Antibody Fv design against a Cytophagales STAS/SEC14 domain-containing protein

An arginine projecting from a helix was the most distinctive residue of this site, with a histidine beside it and a strand lysine close by. This basic corner adjoined a helical surface where leucine, valine, alanine and tryptophan lay among polar residues. The target was a STAS/SEC14 domain-containing protein from Cytophagales, possibly a single domain of it, and the binder was an antibody Fv. All structures and binding outcomes here were computational predictions, and none was measured.

Target sequence: MKSLHHESNLEVTHLLKPNILYCNWIGPQTTEGIKQSGAVILDLQVRHAFRKILNDNTQVVGPWHLAARWTADEWFPAMVNAGMTHFAWVLSPNVFAETSAKRALPTGDVVTTFKSYDDAFAWLTDKP

Starting Fv: VH: QVQLVQSGAEVKKPGASVKVSCKASGYTSGIYFIHWVRQAPGQGLEYMGWIPLFADTTNYAQKFQGRVTMTRDTSISTVYMEVRRLRSDDTAVYYCATIGRNKDVWGQGTLVTVSS VL: DIVMTQSPSSLSASVGDRVTITCRASQNINNYVHWYQHEPGKAPKLLIYAASNLEGGVTSRFSGSGSGTDFTLTISTLQPEDFATYYCLQFEYTPDTFGGGTKVDIK

Predicted complex (target, then binder):
Amino acid sequence: MKSLHHESNLEVTHLLKPNILYCNWIGPQTTEGIKQSGAVILDLQVRHAFRKILNDNTQVVGPWHLAARWTADEWFPAMVNAGMTHFAWVLSPNVFAETSAKRALPTGDVVTTFKSYDDAFAWLTDKP
Amino acid sequence: QVQLVQSGAEVKKPGASVKVSCKASGYTSGIYFIHWVRQAPGQGLEYMGWIPLFADTTNYAQKFQGRVTMTRDTSISTVYMEVRRLRSDDTAVYYCATIGRNKDVWGQGTLVTVSS
Amino acid sequence: DIVMTQSPSSLSASVGDRVTITCRASQNINNYVHWYQHEPGKAPKLLIYAASNLEGGVTSRFSGSGSGTDFTLTISTLQPEDFATYYCLQFEYTPDTFGGGTKVDIK
Repeated sequence: MKSLHHESNLEVTHLLKPNILYCNWIGPQTTEGIKQSGAVILDLQVRHAFRKILNDNTQVVGPWHLAARWTADEWFPAMVNAGMTHFAWVLSPNVFAETSAKRALPTGDVVTTFKSYDDAFAWLTDKP
Repeated sequence: QVQLVQSGAEVKKPGASVKVSCKASGYTSGIYFIHWVRQAPGQGLEYMGWIPLFADTTNYAQKFQGRVTMTRDTSISTVYMEVRRLRSDDTAVYYCATIGRNKDVWGQGTLVTVSS
Repeated sequence: DIVMTQSPSSLSASVGDRVTITCRASQNINNYVHWYQHEPGKAPKLLIYAASNLEGGVTSRFSGSGSGTDFTLTISTLQPEDFATYYCLQFEYTPDTFGGGTKVDIK
């Protein structure tokens, strides 16, 4: 695996063998921080054209609902346009962060949510 | 087909600022970032940074941090790149571009000359 | 920042020659290298993307190879229109970085 980005709120890793982009979000997230980190991920996506993304929110705390509409309506469509076909979202055990994520779901079938990393990973590795 | 059209050449004195525009026209779907690259006379290409079209954030190469500001006006599909406290070694052709996995589009370039 | 060491810095060649240009990255960048052709007064032109993929509309005389840290651009049969400066660009790590360039001159 190969680290592509490392900040206090977000770590992005390329899982080389399964060819999965792993996004690990950490701690509280602000609206501007989500947009900034989202731009970083999208830049990597435009350049690398990953099909499969594993998004891990297990360490996310507190609400981020003010960014949820932007995530659903702007970020997800851009990621799909840049080649993403499957997004496995491991939800936070924190109720405010989980609720924010559910408000951020796009239309269509590209996103599937999970309680654990292992289930998300297994699901993604079963995809082409 | 997307096209990137830049503002015209500029002549500036040391210590001044310059602001170069880059307008995206045509079919702009899938254009999310504008990158800036420059080339000084007799020198190679030098990457400056990027600005997304969808958020107020930027990424600058370390050399340009603190002197360069990129902004956008999404209502007219235009981004701006400003270099402050110009020095003679900022004389260069400045390009905007879409750089992705493939299918690059480049602006025509803007010559900025810094002379006393 | 990733340093891209490009060699040679210049070369002289004749029409019909095979030309090879190399870039070495300061760390592993997989295959995330572009190759550009640049003529003064024109915008850079993408030739090879992601180390080995020929950009649409680019002649098959151009090819790219390599992965990890060592990358090569090859012009199989040099033509008069190929006299230009060539650059590699790494795009694995932010910020992107160009190699120093290789000027290909007529002999």

Numbering is sequential along each chain. Binder residues are marked VH or VL, and all others belong to the target. Each candidate was built from the incumbent, the best design up to that point, and compared with it.

In the starting model, target R47 formed a salt bridge with VL D96, hydrogen bonded to VH H35 and lay against VL F91. VL Y32 and VL E92 engaged target H48, while VL N28, VL E92 and VL Y93 gathered around target K2. On the helical surface, VH Y32, VH F33, VH W50 and VH F54 together covered target A39, L42, D43, W70 and A78.

The first candidate combined VH H35->Q / VL I29->T / VL T94->V, and its predicted effect was strongly negative. VH H35 had hydrogen bonded to target R47, whereas VL I29 had only grazed K2 and VL T94 had only grazed D43. With the changes, no reliable binding pose emerged. Disturbing a partner of the arginine was one plausible cause, but the changes came together and none could be singled out. The starting design remained the incumbent.

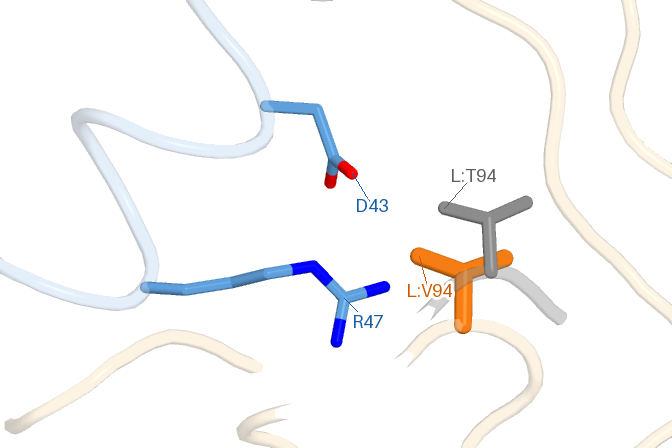
VL T94->V near target D43 and R47, with the old side chain in gray, the new one in orange and target residues in blue. In every panel, a dashed line is a polar contact in that particular model; some don't hold up in repeat predictions, and the text doesn't count them.

VH T57->I, in CDR-H2, underperformed in silico. Threonine and isoleucine both rested against target Q36, and VH W50 gained a contact with V40. The change traded a hydroxyl for more hydrocarbon beside a polar glutamine, with no new partner for the larger side chain. The contacts offered no clear reason for the loss, and the change was dropped.

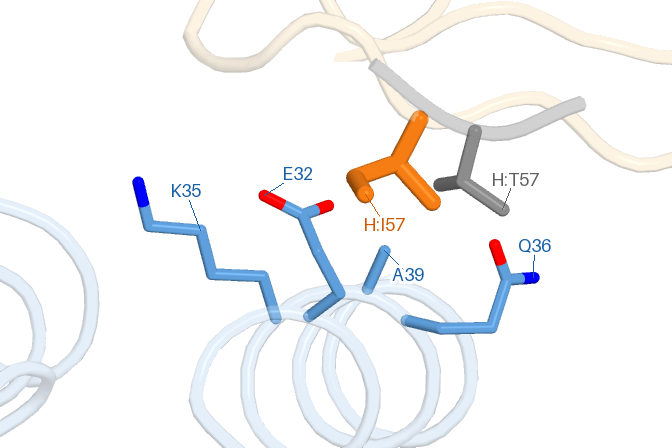
VH T57->I beside target E32, K35, Q36 and A39.

For VL Y93->T, in CDR-L3, the predicted effect was positive. The tyrosine had leaned on target K2, while the threonine only brushed L4, L44 and R47. Its neighbors shifted too: VL F91 gained a backbone hydrogen bond to R47, and VL E92 gained one to H48 while losing its packing on L4. Removing the ring may have let the loop settle into a better position for hydrogen bonding. This candidate became the incumbent.

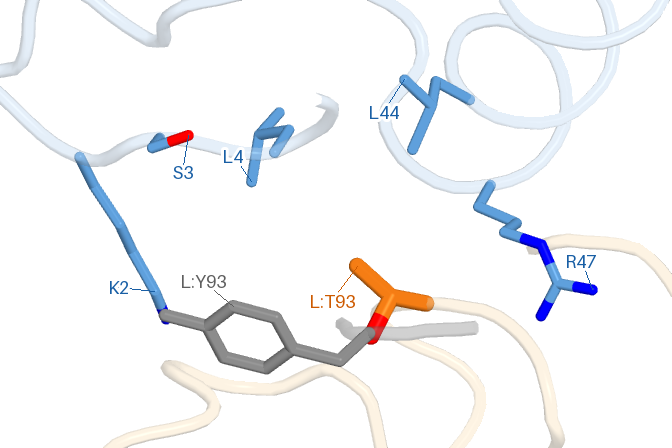
VL Y93->T among target K2, S3, L4, L44 and R47.

VH F33->W, in CDR-H1, underperformed by a wide margin in silico. The phenylalanine had sat against target A39, L42 and D43, in the middle of the helical surface. With tryptophan, the complex could no longer be modelled with confidence. The larger indole probably did not fit the space available to a phenyl ring, though there was no dependable pose to confirm this. Phenylalanine stayed.

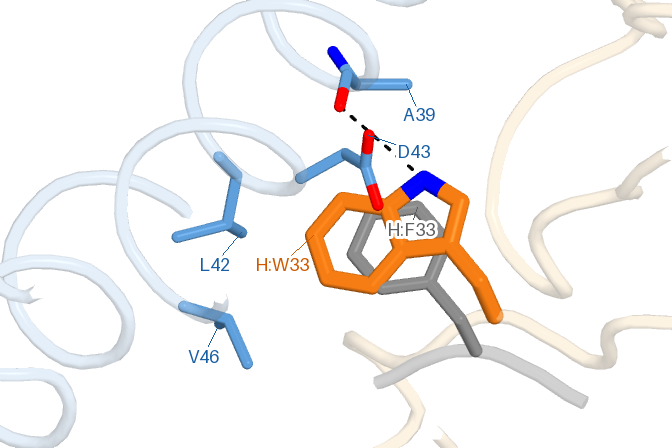
VH F33->W facing target A39, L42, D43 and V46.

The candidate carrying VH F54->L, in CDR-H2, outperformed the incumbent in silico. Phenylalanine had packed against target A39, L42 and W70. Leucine gave up that packing, and the position instead made a backbone hydrogen bond to W70. A smaller, still hydrophobic side chain may have allowed the loop to approach closely enough for the bond to form. The leucine was carried forward.

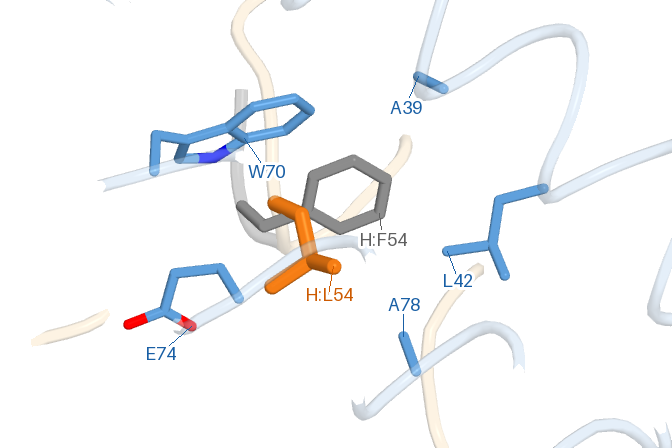
VH F54->L near target A39, L42, W70, E74 and A78.

VL F91->Y, in CDR-L3, had a negative predicted effect. Phenylalanine had packed on target R47 and made a backbone hydrogen bond to it. Tyrosine packed on both R47 and H48, but its backbone hydrogen bond went to H48. Next door, VL E92 lost its own backbone bond to H48 and regained contact with L4. Accommodating the added hydroxyl apparently moved the loop out of its preferred alignment, and the change was not kept.

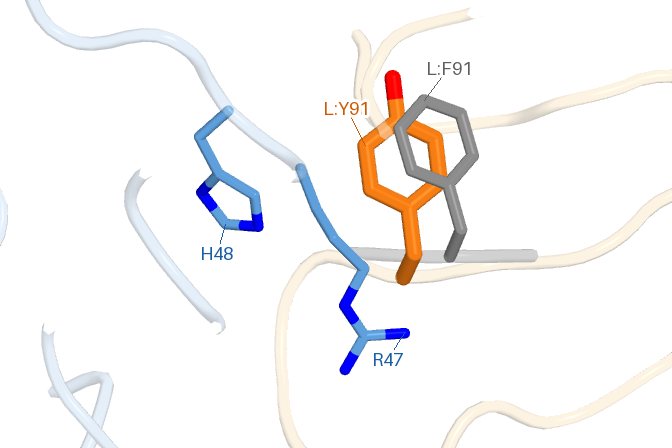
VL F91->Y beside target R47 and H48.

With VH Y32->F, in CDR-H1, the predicted effect was essentially neutral. Tyrosine had packed on target L42 and A78 and hydrogen bonded to N81. Phenylalanine could not make that bond, but it kept the packing and extended it to V46, N81 and A82. Elsewhere, VH W50 gained packing on A39 and VH L54 on L42 and W70, while VH R101 lost its main-chain hydrogen bond with V46. The added packing seemed to balance the lost polar contacts, and the incumbent kept its tyrosine.

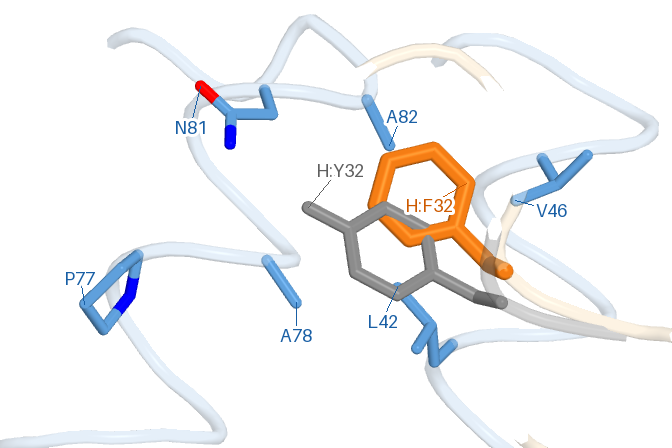
VH Y32->F among target L42, V46, P77, A78, N81 and A82.

VH T58->A, in CDR-H2, outperformed the incumbent in silico. Neither residue made a persistent contact with the target, so the contacts did not explain the gain. An indirect influence on the shape of the loop was possible but unproven. The alanine joined the incumbent.

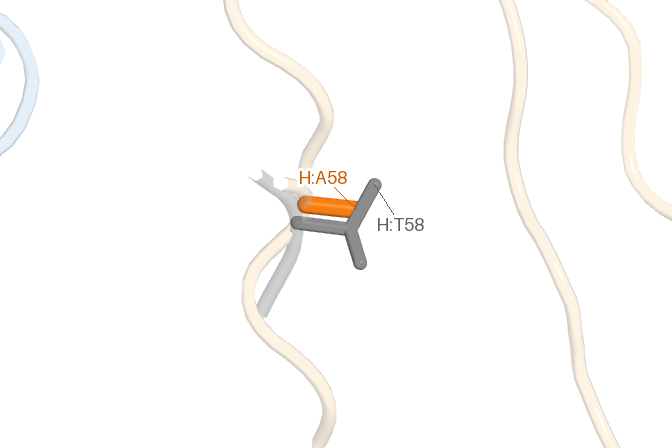
VH T58->A, with no target residue near enough to be drawn.

Shortening an acidic side chain in CDR-L3, VL E92->D, gave a negative predicted effect. Aspartate kept the salt bridge with target K2 but lacked the backbone hydrogen bond to H48. The backbone bond of VL F91 moved from R47 to H48, where its ring also gained packing. VL Y32 lost its hydrogen bond to H48, and VH F33 lost contact with V46. Charge alone thus seemed insufficient, since reaching the lysine with a shorter side chain may have pulled the loop out of place. Glutamate was retained.

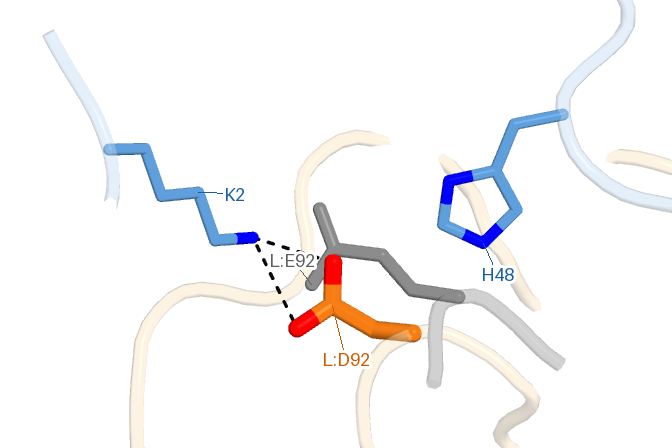
VL E92->D with target K2 and H48.

VH T57->I was tried again, now alongside VH L54 and VH A58, and it underperformed in silico. As before, the old and new residues both packed on target Q36. The extra hydrocarbon found no additional partner, and the incumbent was unchanged.

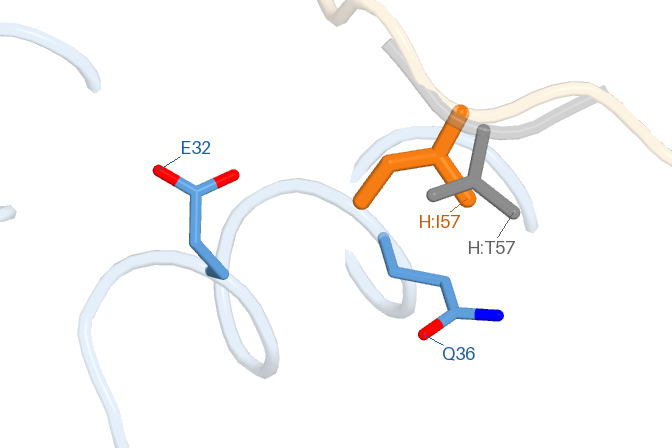
VH T57->I next to target E32 and Q36.

VL F91->Y was also repeated on the current incumbent, with a negative predicted effect. Tyrosine again spread over target R47 and H48, and the backbone hydrogen bond again switched from R47 to H48. VL E92 gained packing on L4, but the bond from VL Y32 to H48 and the contact of VH F33 with V46 disappeared. Similar losses had accompanied VL E92->D, suggesting that small shifts in CDR-L3 could unsettle contacts on both chains. Phenylalanine was kept.

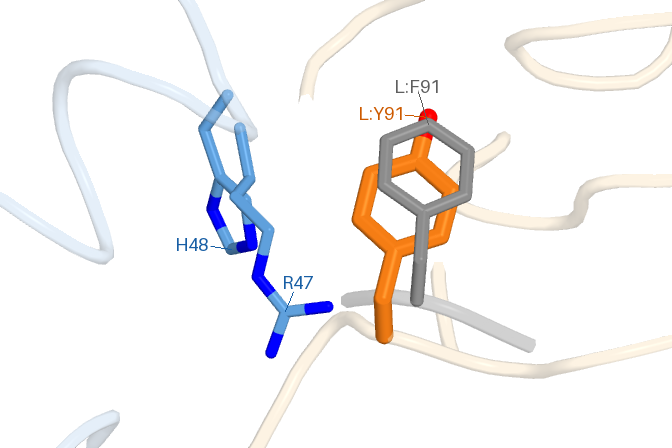
VL F91->Y shown with target R47 and H48.

The combination VH P52->S / VH T57->I / VL N30->D outperformed the incumbent in silico. Proline had packed on target A39, which the serine barely reached, and VH F33 also lost its contact there. The isoleucine now lay along K35, Q36 and A39, where threonine had packed only on Q36. In CDR-L1, neither VL N30 nor VL D30 held a steady target contact. Replacing the proline may have opened room on the helix that isoleucine had lacked when introduced alone, and the aspartate may have suited the basic corner from a distance. Neither idea was tested separately, so the gain belonged to the set, and all three changes were carried forward.

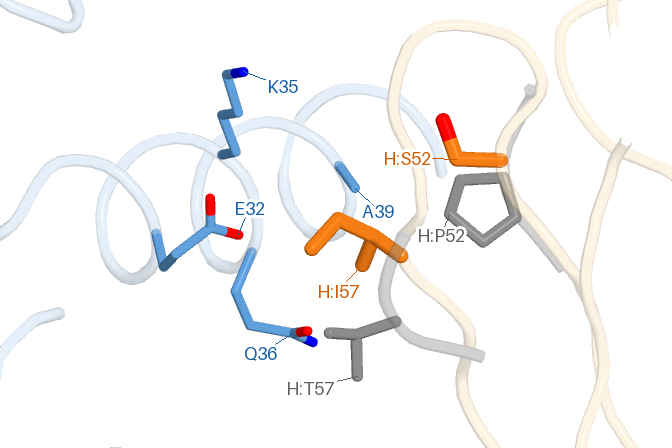
VH T57->I / VH P52->S beside target E32, K35, Q36 and A39.

VL T93->M performed about as well as the incumbent in silico. Where threonine had lightly touched target L4, L44 and R47, methionine packed on L4, and VL E92 gained packing on H48. These contacts brought no clear advantage. Since a long, flexible side chain did as well as a short one, the earlier gain here probably came from removing the tyrosine ring more than from any special property of threonine. The threonine stayed.

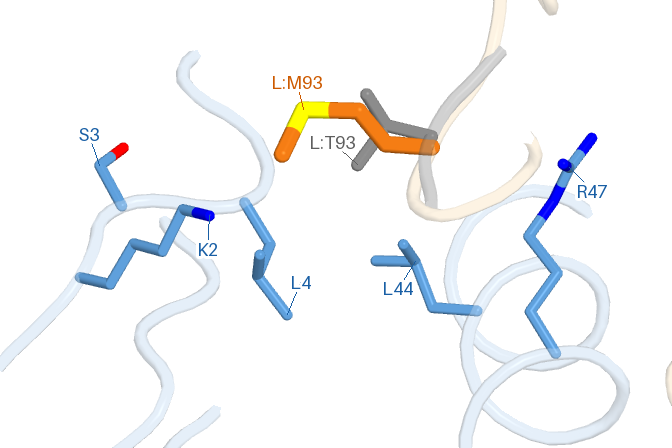
VL T93->M near target K2, S3, L4, L44 and R47.

For VH Y32->F / VH F33->L / VH A55->D, the predicted effect was strongly negative. VH F32 packed on target L42, A78 and N81 without the hydrogen bond to N81. VH L33 reached only D43, whereas phenylalanine had also covered L42 and V46. VH D55 packed on K35 as alanine had, without forming a salt bridge. VH L54 lost its backbone bond to W70, and VL E92 gained packing on K2. VH Y32->F had been neutral on an earlier incumbent, so suspicion fell on the lost hydrophobic cover at VH 33 or the new charge at VH 55, which could not be separated. The set was discarded.

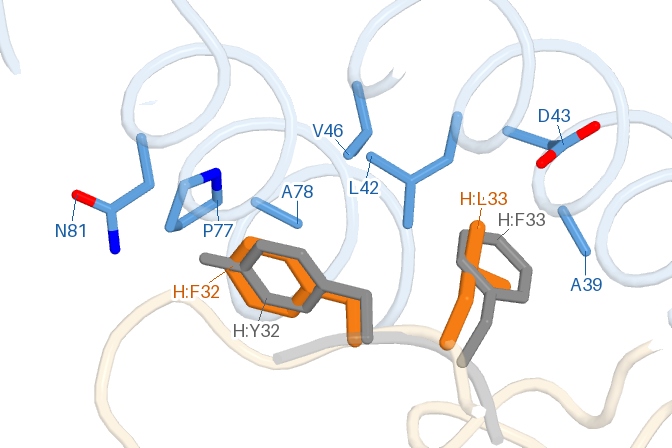
VH Y32->F / VH F33->L facing target A39, L42, D43, V46, P77, A78 and N81.

The best design overall carried VH P52->S / VH F54->L / VH T57->I / VH T58->A / VL N30->D / VL Y93->T. It far outperformed the starting Fv in silico, and its interface was predicted with confidence.

Final Fv: VH: QVQLVQSGAEVKKPGASVKVSCKASGYTSGIYFIHWVRQAPGQGLEYMGWISLLADIANYAQKFQGRVTMTRDTSISTVYMEVRRLRSDDTAVYYCATIGRNKDVWGQGTLVTVSS VL: DIVMTQSPSSLSASVGDRVTITCRASQNIDNYVHWYQHEPGKAPKLLIYAASNLEGGVTSRFSGSGSGTDFTLTISTLQPEDFATYYCLQFETTPDTFGGGTKVDIK

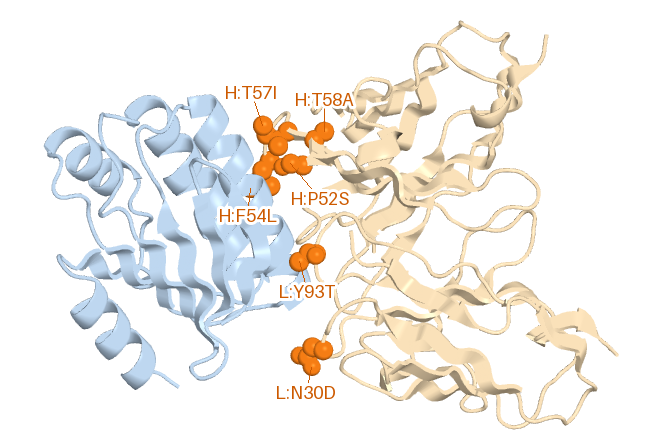
The whole final complex, with the target in pale blue, the binder in pale orange and side chains that differ from the start as orange spheres.

At the basic corner of this target, the predictions favored well-placed acids and a precisely aligned CDR-L3. In the best model, VL D96 paired with target R47, VL F91 packed on it, and VH R101 hydrogen bonded to its backbone. VL E92 paired with K2, which also made a backbone hydrogen bond with VL N28, while VL Y32 engaged H48. Phenylalanine was preferred to tyrosine at VL 91 and glutamate to aspartate at VL 92, the combination that preserved backbone bonds to both R47 and H48. VL 93 accepted threonine or methionine, and tyrosine there was best avoided.

On the helical surface, the predictions favored hydrophobic side chains of the right size. These were phenylalanine at VH 33 over target L42, D43 and V46, either tyrosine or phenylalanine at VH 32 over L42 and A78, and leucine at VH 54 beside W70 and E74. VH W50, never varied, covered A39 and D43. Alanine was favored at VH 58 for reasons the contacts did not reveal, and isoleucine at VH 57 only together with VH S52 and VL D30. The heaviest predicted losses came from tryptophan at VH 33 and from the combined changes that included VH F33->L or VH H35->Q, making those positions the ones to alter most cautiously.